Interviewer: What surface of the target does this binder cover?

Designer: A mostly helical face of chemosensory protein 2 from Cicadomorpha, where greasy side chains are bordered by charged ones. The binder is a 64-residue miniprotein with three helices. All structures and binding effects here are computed estimates that experiments would have to confirm.

Interviewer: The target sequence is: MTSEPDKDRYTTRFDNVDVEAVLRNERILRRYVDCALDKGPCTAEGRELKKRIPDALENDCAKCSELQRRQARHVLEFLVRHKRRYWDLLARKYDPDGAFRKKHGLGLED

The starting binder is: SDEDFTPEERRQLRTLQEMARAALRVLRALENGEEPSAEELEEGQQGAAVVFPLMGFGPFFFPN

Co-folded model of the target and the binder:
């Protein structure tokens, strides 16, 4: 018997999530952004993340797969290009000196 | 107003909540000095990749 049928990457329950459809839905996006901006209610999980995200702000994600890095970059670029109003508000609150945007090449000045 | 999300929108909100929960699970383990399992880490990183940009302006990934 072989020792390994086809393994290697951990599949997850999120592998089939259509992330772009979620990001395109303004009403859903606004719910999360309003929590982050202190302009609306948070889920319990959102409140706990909000406390922690500034402290976890930058990492190279040494343990991320290449797919995970591409997905994260895709989400950021989608916000910059298609949800600029939300991007600017979040950046003013969480990246006020622009260090994150500079480090990741997200400081498009337009 | 707040809140007659369609059934599809409610599913999407539940998905984001689960992604946030997965990311929190990893953050809490690391705060406690524990190593998450490889499956927990994979799920948490996928969740973080989506949720963190919406919650704090960055594709945060867990500390090394």
């Amino acid at each position: 018997m072989t020792s390994e049928p086809d393994k290697d990457r951990y599949t997850t329950r999120f592998d089939n999530v259509d992330v772009e459809a979620v990001l395109r839905n303004e009403r859903i996006l606004r719910r999360y952004v309003d929590c982050a901006l202190d302009k609306g209610p948070c889920t319990a999980e959102g409140r706990e993340l909000k406390k922690r995200i500034p402290d976890a702000l930058e990492n190279d994600c040494a343990k991320c797969s290449e797919l995970q890095r591409r997905q994260a970059r895709h989400v950021l670029e989608f916000l910059v290009r298609h949800k600029r109003r939300y991007w600017d508000l979040l950046a003013r609150k969480y990246d006020p000196d622009g260090a994150f945007r500079k480090k990741h090449g997200l400081g498009l000045e337009d | 107003s707040d809140e007659d999300f369609t059934p599809e929108e409610r599913r999407q909100l539940r998905t984001l909540q689960e992604m946030a929960r997965a990311a929190l699970r990893v953050l809490r383990a690391l705060e406690n000095g524990e190593e998450p399992s490889a499956e927990e880490l994979e799920e948490g990183q996928q969740g973080a990749a989506v949720v963190f940009p919406l919650m704090g302006f960055g594709p945060f990934f867990f500390p090394n």

Each candidate is compared with the template, the best design so far. Will alanine in place of Glu35, glutamate in place of Ala38 and alanine in place of Gly56 let the binder engage more strongly?

Designer: No, less strongly, by prediction. In the binder's loops, Ala35 gives up a salt bridge to target Lys63, while Ala56 settles against target Ile53. On helix 2, Glu38 adds a hydrogen bond to target Tyr10. The lost charge pair may outweigh the gains, but the swaps aren't separated.

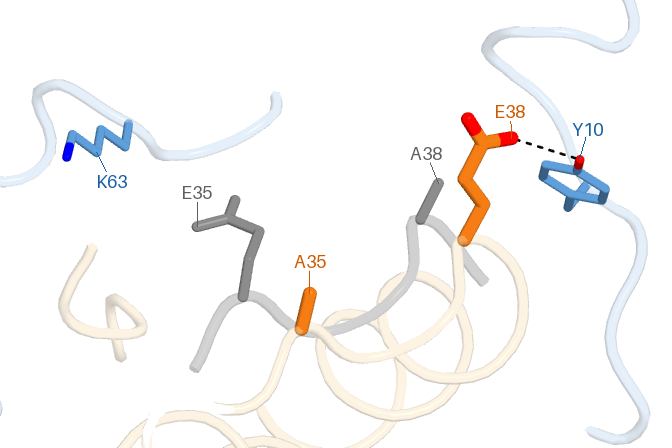
Glutamate in place of Ala38 and alanine in place of Glu35 near target Tyr10 and Lys63, with old side chains gray, new ones orange and target residues blue. The close-ups each come from a single predicted structure, whose polar contacts are dashed; only those that persist from model to model count as bonds in the text.

Interviewer: True or false: threonine in place of Asp2, alanine in place of Asp4 and lysine in place of Leu54 would favor binding.

Designer: False; they are predicted to disfavor it greatly, leaving no reliable bound arrangement. Both aspartates only graze the target, whereas Leu54, on helix 2, nestles among target Leu23, Leu29 and Leu79. Burying a charge there is the likeliest problem.

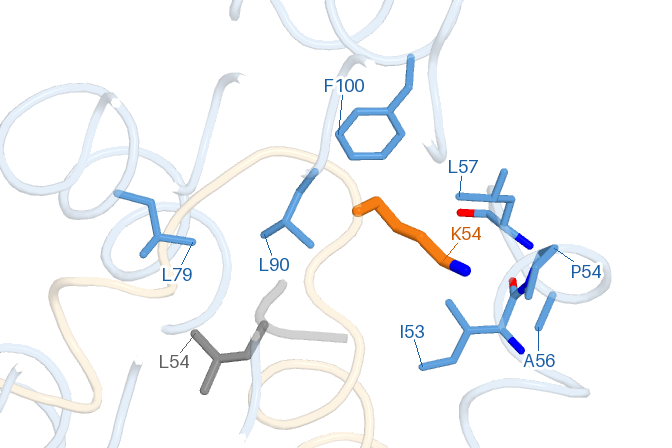
Lysine in place of Leu54, overlaid on the earlier pose, with target Ile53, Leu57, Leu79 and Leu90.

Interviewer: Is leucine in place of Gln45 an upgrade?

Designer: Yes, a predicted upgrade, and it becomes the template. This helix 2 position loses its hydrogen bond to target Gln68 but still touches that residue and Cys64, and now reaches Cys61 and Lys63. Nonpolar contact seems worth more here than the hydrogen bond.

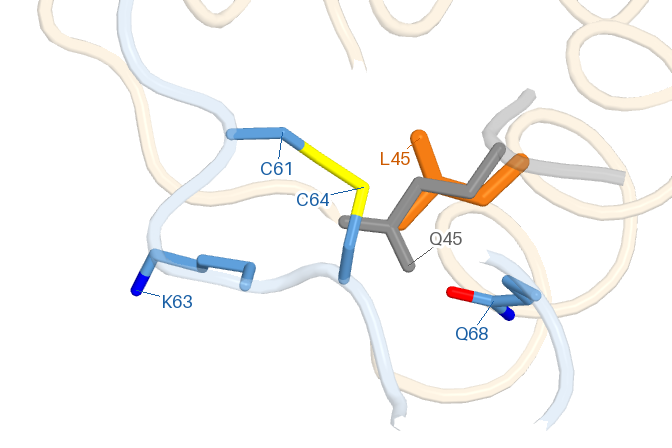
Leucine in place of Gln45 beside target Cys61, Lys63, Cys64 and Gln68.

Interviewer: Is a candidate with aspartate in place of Ala22, arginine in place of Glu43 and arginine in place of Phe62 a stronger binder?

Designer: No, it's predicted to be weaker. Position 22 loses touch with target Phe14, and position 43 loses its salt bridge to target Arg13. In the binder's tail, Phe62 lies against target Ala72, Arg73, Leu76, Phe100 and His104, while arginine merely brushes the stretch around His104. Any of these losses could matter.

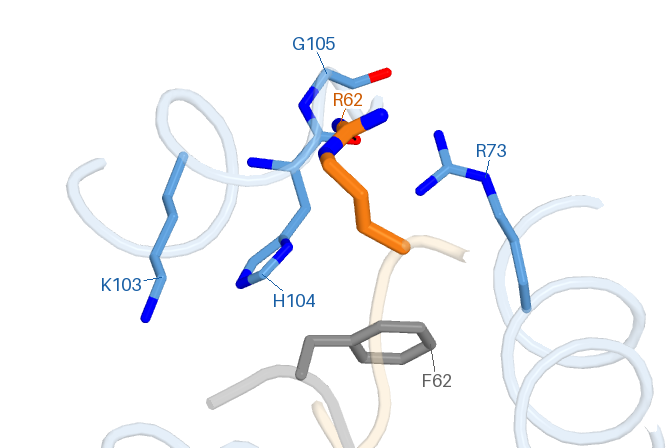
Arginine in place of Phe62, the old binder overlaid on the new pose, with target Arg73, Lys103 and His104.

Interviewer: Up, down or flat: histidine in place of Gln12, methionine in place of Leu45 and leucine in place of Asn64?

Designer: Down, in the prediction. His12 adds contact with target Ile28, but Met45 no longer reaches target Cys61 or Lys63. The terminal Leu64 meets target Arg69, and a backbone hydrogen bond to target Lys103 disappears. Leucine may simply fit position 45 better, though that isn't isolated.

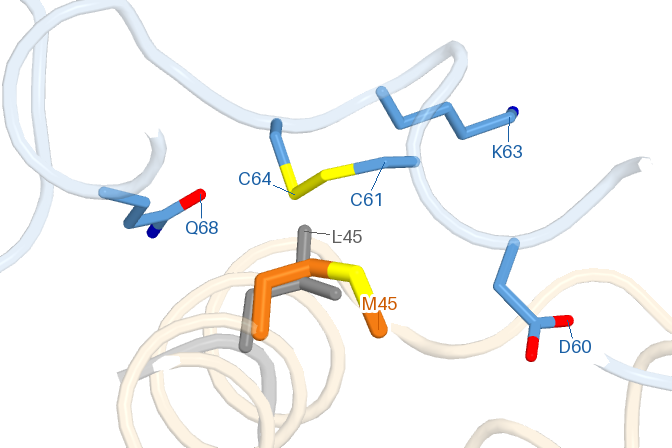
Methionine in place of Leu45 near target Cys61, Lys63, Cys64 and Gln68.

Interviewer: Does isoleucine in place of Gln12 make the binder stickier?

Designer: No, about equally sticky, as modelled. This helix 1 position extends its reach from target Val22 to Asn25 and Ile28, but binder Glu9 and Gln17 each lose a hydrogen bond, perhaps cancelling the gain. The template stays.

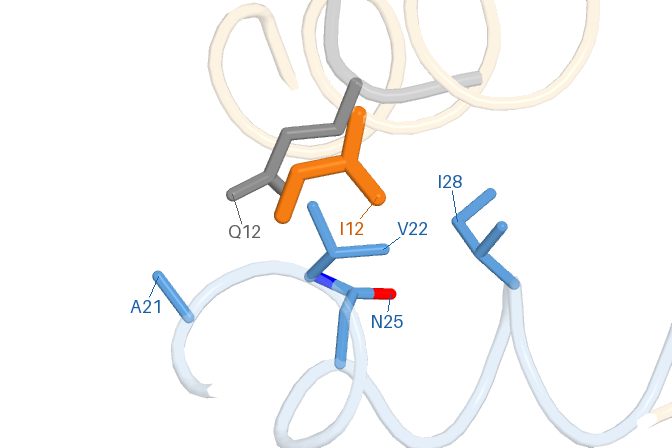
Isoleucine in place of Gln12 beside target Val22, Asn25 and Ile28.

Interviewer: Will arginine in place of Gln17, leucine in place of Glu43 and leucine in place of Met55 strengthen engagement?

Designer: Yes, it's predicted to be stronger, and all three carry forward. On helix 1, Arg17 trades a backbone hydrogen bond with target Tyr32 for a salt bridge to target Glu45. Leu43 gives up the bridge to target Arg13 but stays against Thr12 and Phe14. Leu55 retains target Ala36 and Leu49 while releasing Tyr32 and Gly46. The new charge pair plausibly helps, but credit belongs to the set.

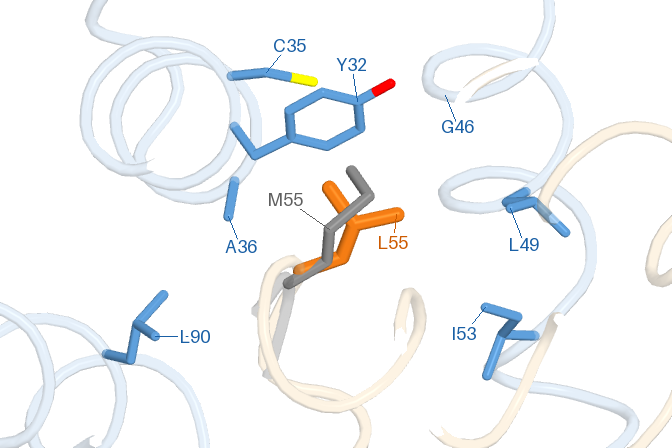
Leucine in place of Met55 near target Tyr32, Ala36, Gly46 and Leu49.

Interviewer: True or false: on this template, isoleucine in place of Gln12 would favor binding.

Designer: False; predicted binding is essentially unaffected, so the swap isn't kept. Glutamine already touches target Val22 and Ile28 here, and isoleucine adds only Asn25, apparently too little to matter.

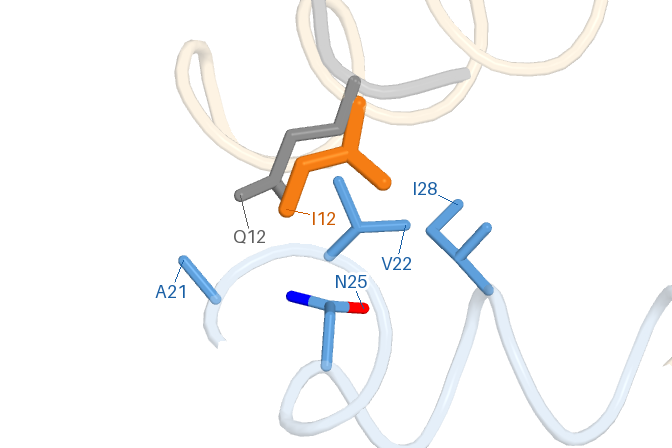
Isoleucine in place of Gln12 with target Ala21, Val22, Asn25 and Ile28.

Interviewer: Are leucine in place of Phe5, glycine in place of Arg21 and tyrosine in place of Phe57 an upgrade?

Designer: No, more of a predicted sidegrade. Leu5 stays by target Arg31 and shifts from Arg27 to Ile28. On helix 3, Tyr57 keeps most of phenylalanine's neighbors, including target Ile53 and Leu57. Gly21 loses a salt bridge to target Glu45, which may be tolerable because binder Arg17 also pairs with it.

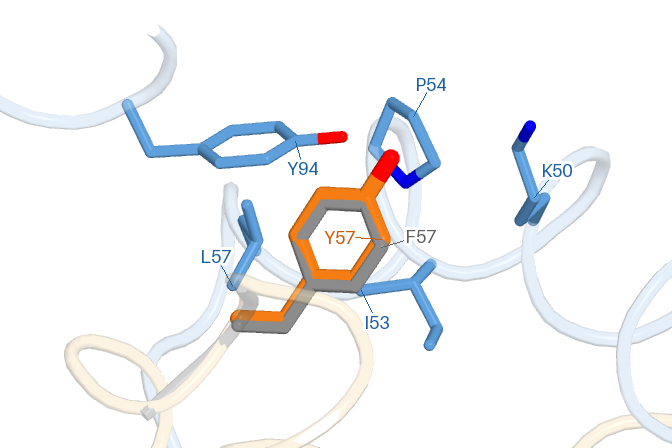
Tyrosine in place of Phe57 among target Lys50, Ile53, Leu57 and Tyr94.

Interviewer: Do tryptophan in place of Leu16, threonine in place of Gln46 and lysine in place of Pro63 give a stronger binder?

Designer: No, a much weaker one, by prediction. Trp16 adds target Leu23 and Ile28 to Val22 and Tyr32, but its bulk may disturb helix 1, where binder Glu18 loses its bridge to target Arg13. The shorter Thr46 drops hydrogen bonds to target Thr12 and Asp15, and the binder's Lys63 lets go of target Asp60. Blame can't be apportioned.

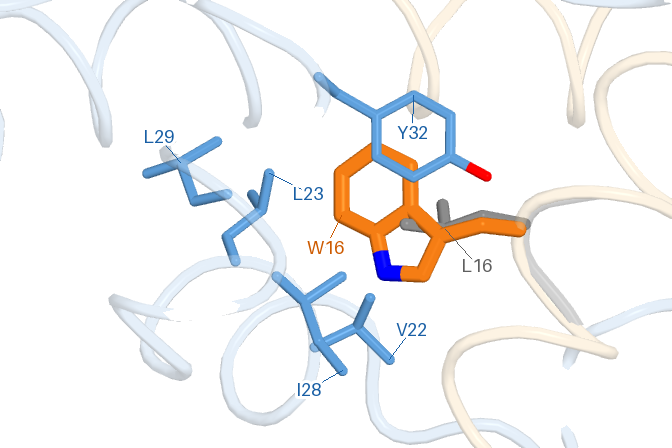
Tryptophan in place of Leu16 among target Val22, Leu23, Ile28 and Tyr32.

Interviewer: Up, down or flat: lysine in place of Leu13, lysine in place of Arg17 and glycine in place of Glu18?

Designer: Sharply down in the prediction, with no dependable placement on the target. In the template, these residues respectively rest against target Tyr32 and form salt bridges with target Glu45 and Arg13. The swaps put charge at a greasy contact and remove an acid, and glycine may also loosen helix 1.

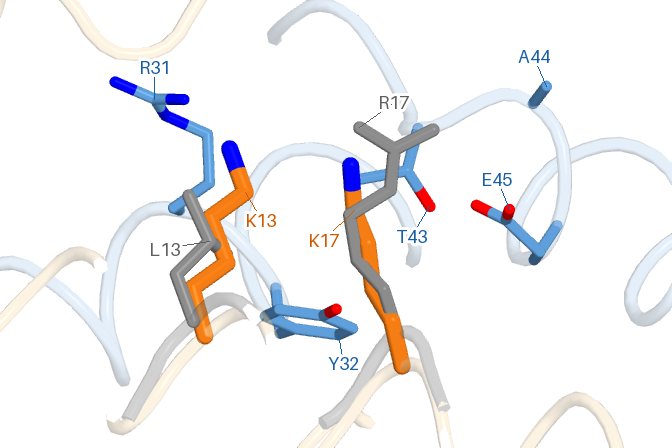
Lysine in place of both Arg17 and Leu13, overlaid on the earlier pose, with target Tyr32, Thr43 and Glu45.

Interviewer: Does tyrosine in place of Phe5 make it stickier?

Designer: No, the predicted stickiness is about equal, and the template stands. In the binder's opening loop, the ring stays against target Arg27, while its contact with Arg31 becomes a hydrogen bond. At a site probably open to water, that may gain little.

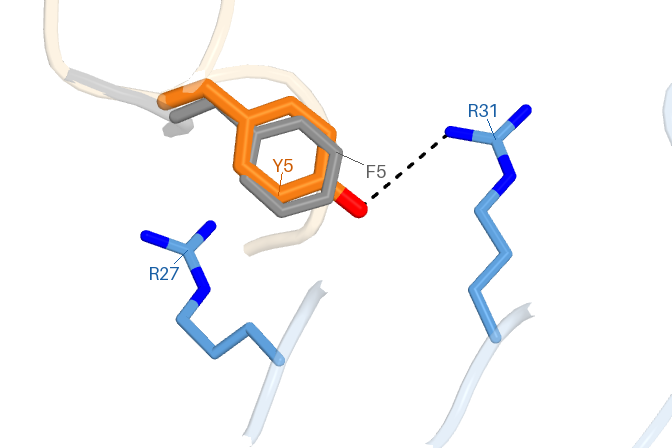
Tyrosine in place of Phe5 beside target Arg27 and Arg31.

Interviewer: Will alanine in place of Gly47, phenylalanine in place of Leu55 and leucine in place of Pro59 let it engage more strongly?

Designer: No, less strongly, as computed. Each finds new company on the target: Ala47 meets Phe14, Phe55 reaches Tyr32, Gly46 and Ile53 while leaving Ala36, and Leu59 adds Leu76. Yet binder Arg17 and Glu31 lose close contact with target Glu45 and Arg52. The extra bulk may shift the helices.

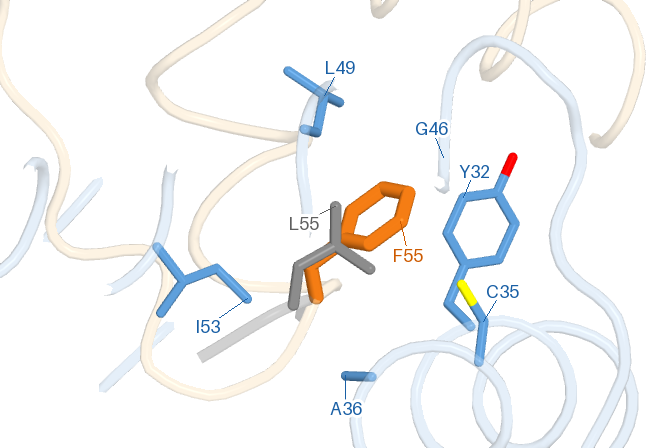
Phenylalanine in place of Leu55 near target Tyr32, Ala36, Leu49 and Ile53.

Interviewer: True or false: tryptophan in place of Gln12, tryptophan in place of Thr15 and aspartate in place of Glu39 would favor binding.

Designer: False; predicted binding hardly changes. Trp12 adds target Ala21 and Asn25, and Trp15 adds target Phe14. The shorter Asp39 slips away from target Arg9 and Tyr10, and binder Glu18 loses its bridge to target Arg13. Gains and losses may balance.

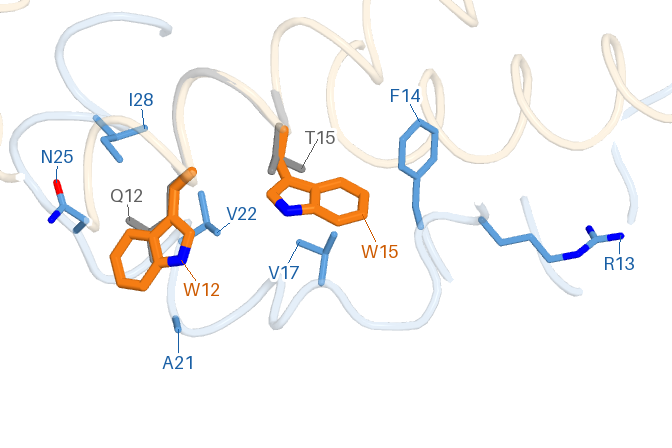
Tryptophan in place of both Gln12 and Thr15, with target Phe14, Val17, Val22 and Ile28.

Interviewer: Are glutamate in place of Asp2, tyrosine in place of Phe5 and isoleucine in place of Gln12 an upgrade?

Designer: Yes, a predicted upgrade, and this is now the template. Glu2 keeps the salt bridge to target Arg31. Tyr5 hydrogen-bonds to that same arginine and lies against target Arg27 and Ile28, while Ile12 covers target Val22, Asn25 and Ile28. Tyrosine and isoleucine are each neutral alone, so either glutamate's longer reach or the combination may be responsible.

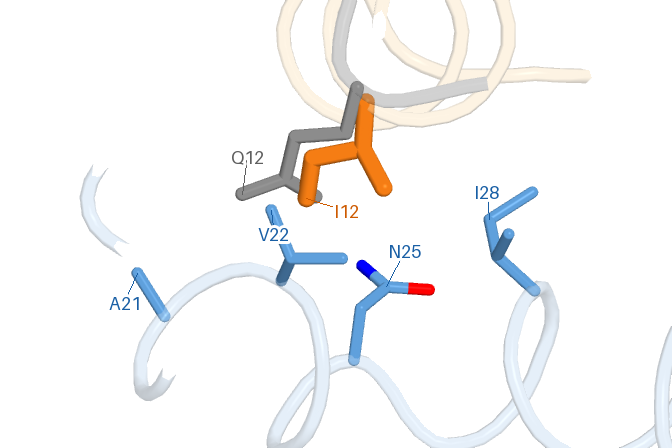
Isoleucine in place of Gln12 next to target Val22, Asn25 and Ile28.

Interviewer: Is the candidate with threonine in place of Leu16 a stronger binder?

Designer: No, it's expected to bind about as well, and leucine stays. Threonine loses target Val22 but keeps touching Tyr32 and hydrogen-bonds to it, which seems a fair exchange.

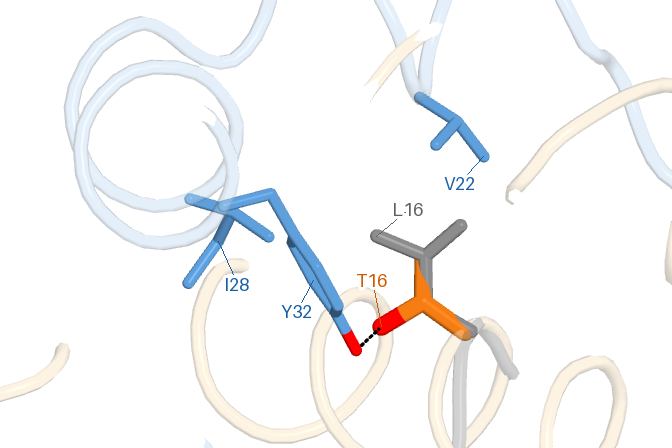
Threonine in place of Leu16 near target Val22, Ile28 and Tyr32.

Interviewer: Up, down or flat: lysine in place of Glu9?

Designer: Far down, by prediction, and the binder can't be placed with confidence. Early in helix 1, Glu9 sits against target Asn25 and Ile28 and forms a salt bridge with Arg27. Reversing its charge probably turns attraction into repulsion, and this swap acts alone.

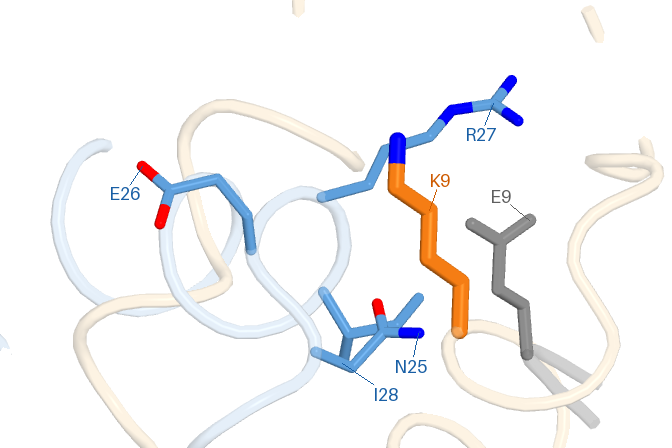
Lysine in place of Glu9, overlaid on the earlier pose, with target Asn25, Arg27 and Ile28.

Interviewer: Do glutamine in place of Glu31, tyrosine in place of Phe60 and tyrosine in place of Phe62 make it stickier?

Designer: No, less sticky, as modelled. Gln31 exchanges a salt bridge to target Arg52 for hydrogen bonds. Tyr60 leaves target Ala56, Leu57 and Cys61 for Tyr94, and Tyr62 makes no lasting contact. The hydroxyls may be unwelcome in these greasy sites, though the lost charge could also contribute.

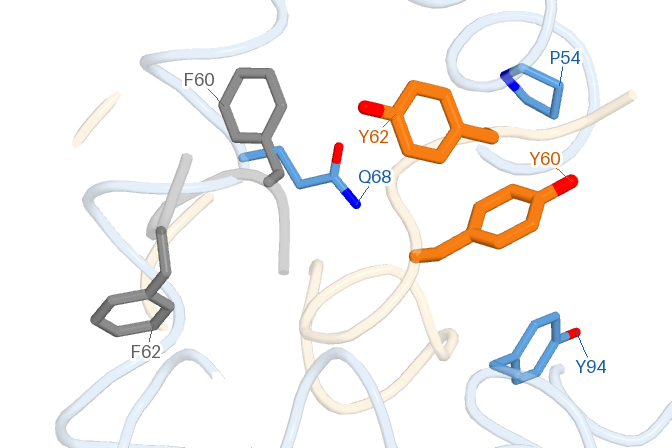
Tyrosine in place of both Phe62 and Phe60, the old binder overlaid on the new pose, with target Pro54, Gln68 and Tyr94.

Interviewer: Which design comes out best overall?

Designer: The one carrying Glu2, Tyr5, Ile12, Arg17, Leu43, Leu45 and Leu55. Its predicted binding is far better than the starting binder's, with a confidently modelled interface.

Its sequence is: SEEDYTPEERRILRTLREMARAALRVLRALENGEEPSAEELELGLQGAAVVFPLLGFGPFFFPN

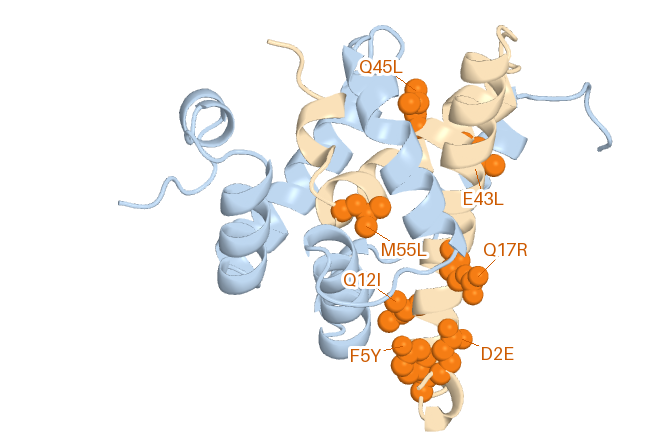
The final complex, with the target pale blue, the binder pale orange and side chains that differ from the start as orange spheres.

Interviewer: What does this target want from a binder?

Designer: The predictions favor a greasy core with matched charges around it. The clearest single-swap evidence supports leucine at binder position 45, by target Cys64, and keeping Glu9 opposite target Arg27.

Grouped swaps suggest keeping Leu54 among the target's leucines, leucine at 55, and phenylalanine at 60 and 62. They also point to Arg17 facing target Glu45, Glu31 facing target Arg52, and Glu2 with Tyr5 around target Arg31. Binder position 12 tolerates varied side chains, and 16 accepts leucine or threonine.

The predictions argue against a positive charge at 9 and, less directly, against charges or hydroxyls in the core and large rings at 16 or 55. More contact alone doesn't reliably improve predicted binding.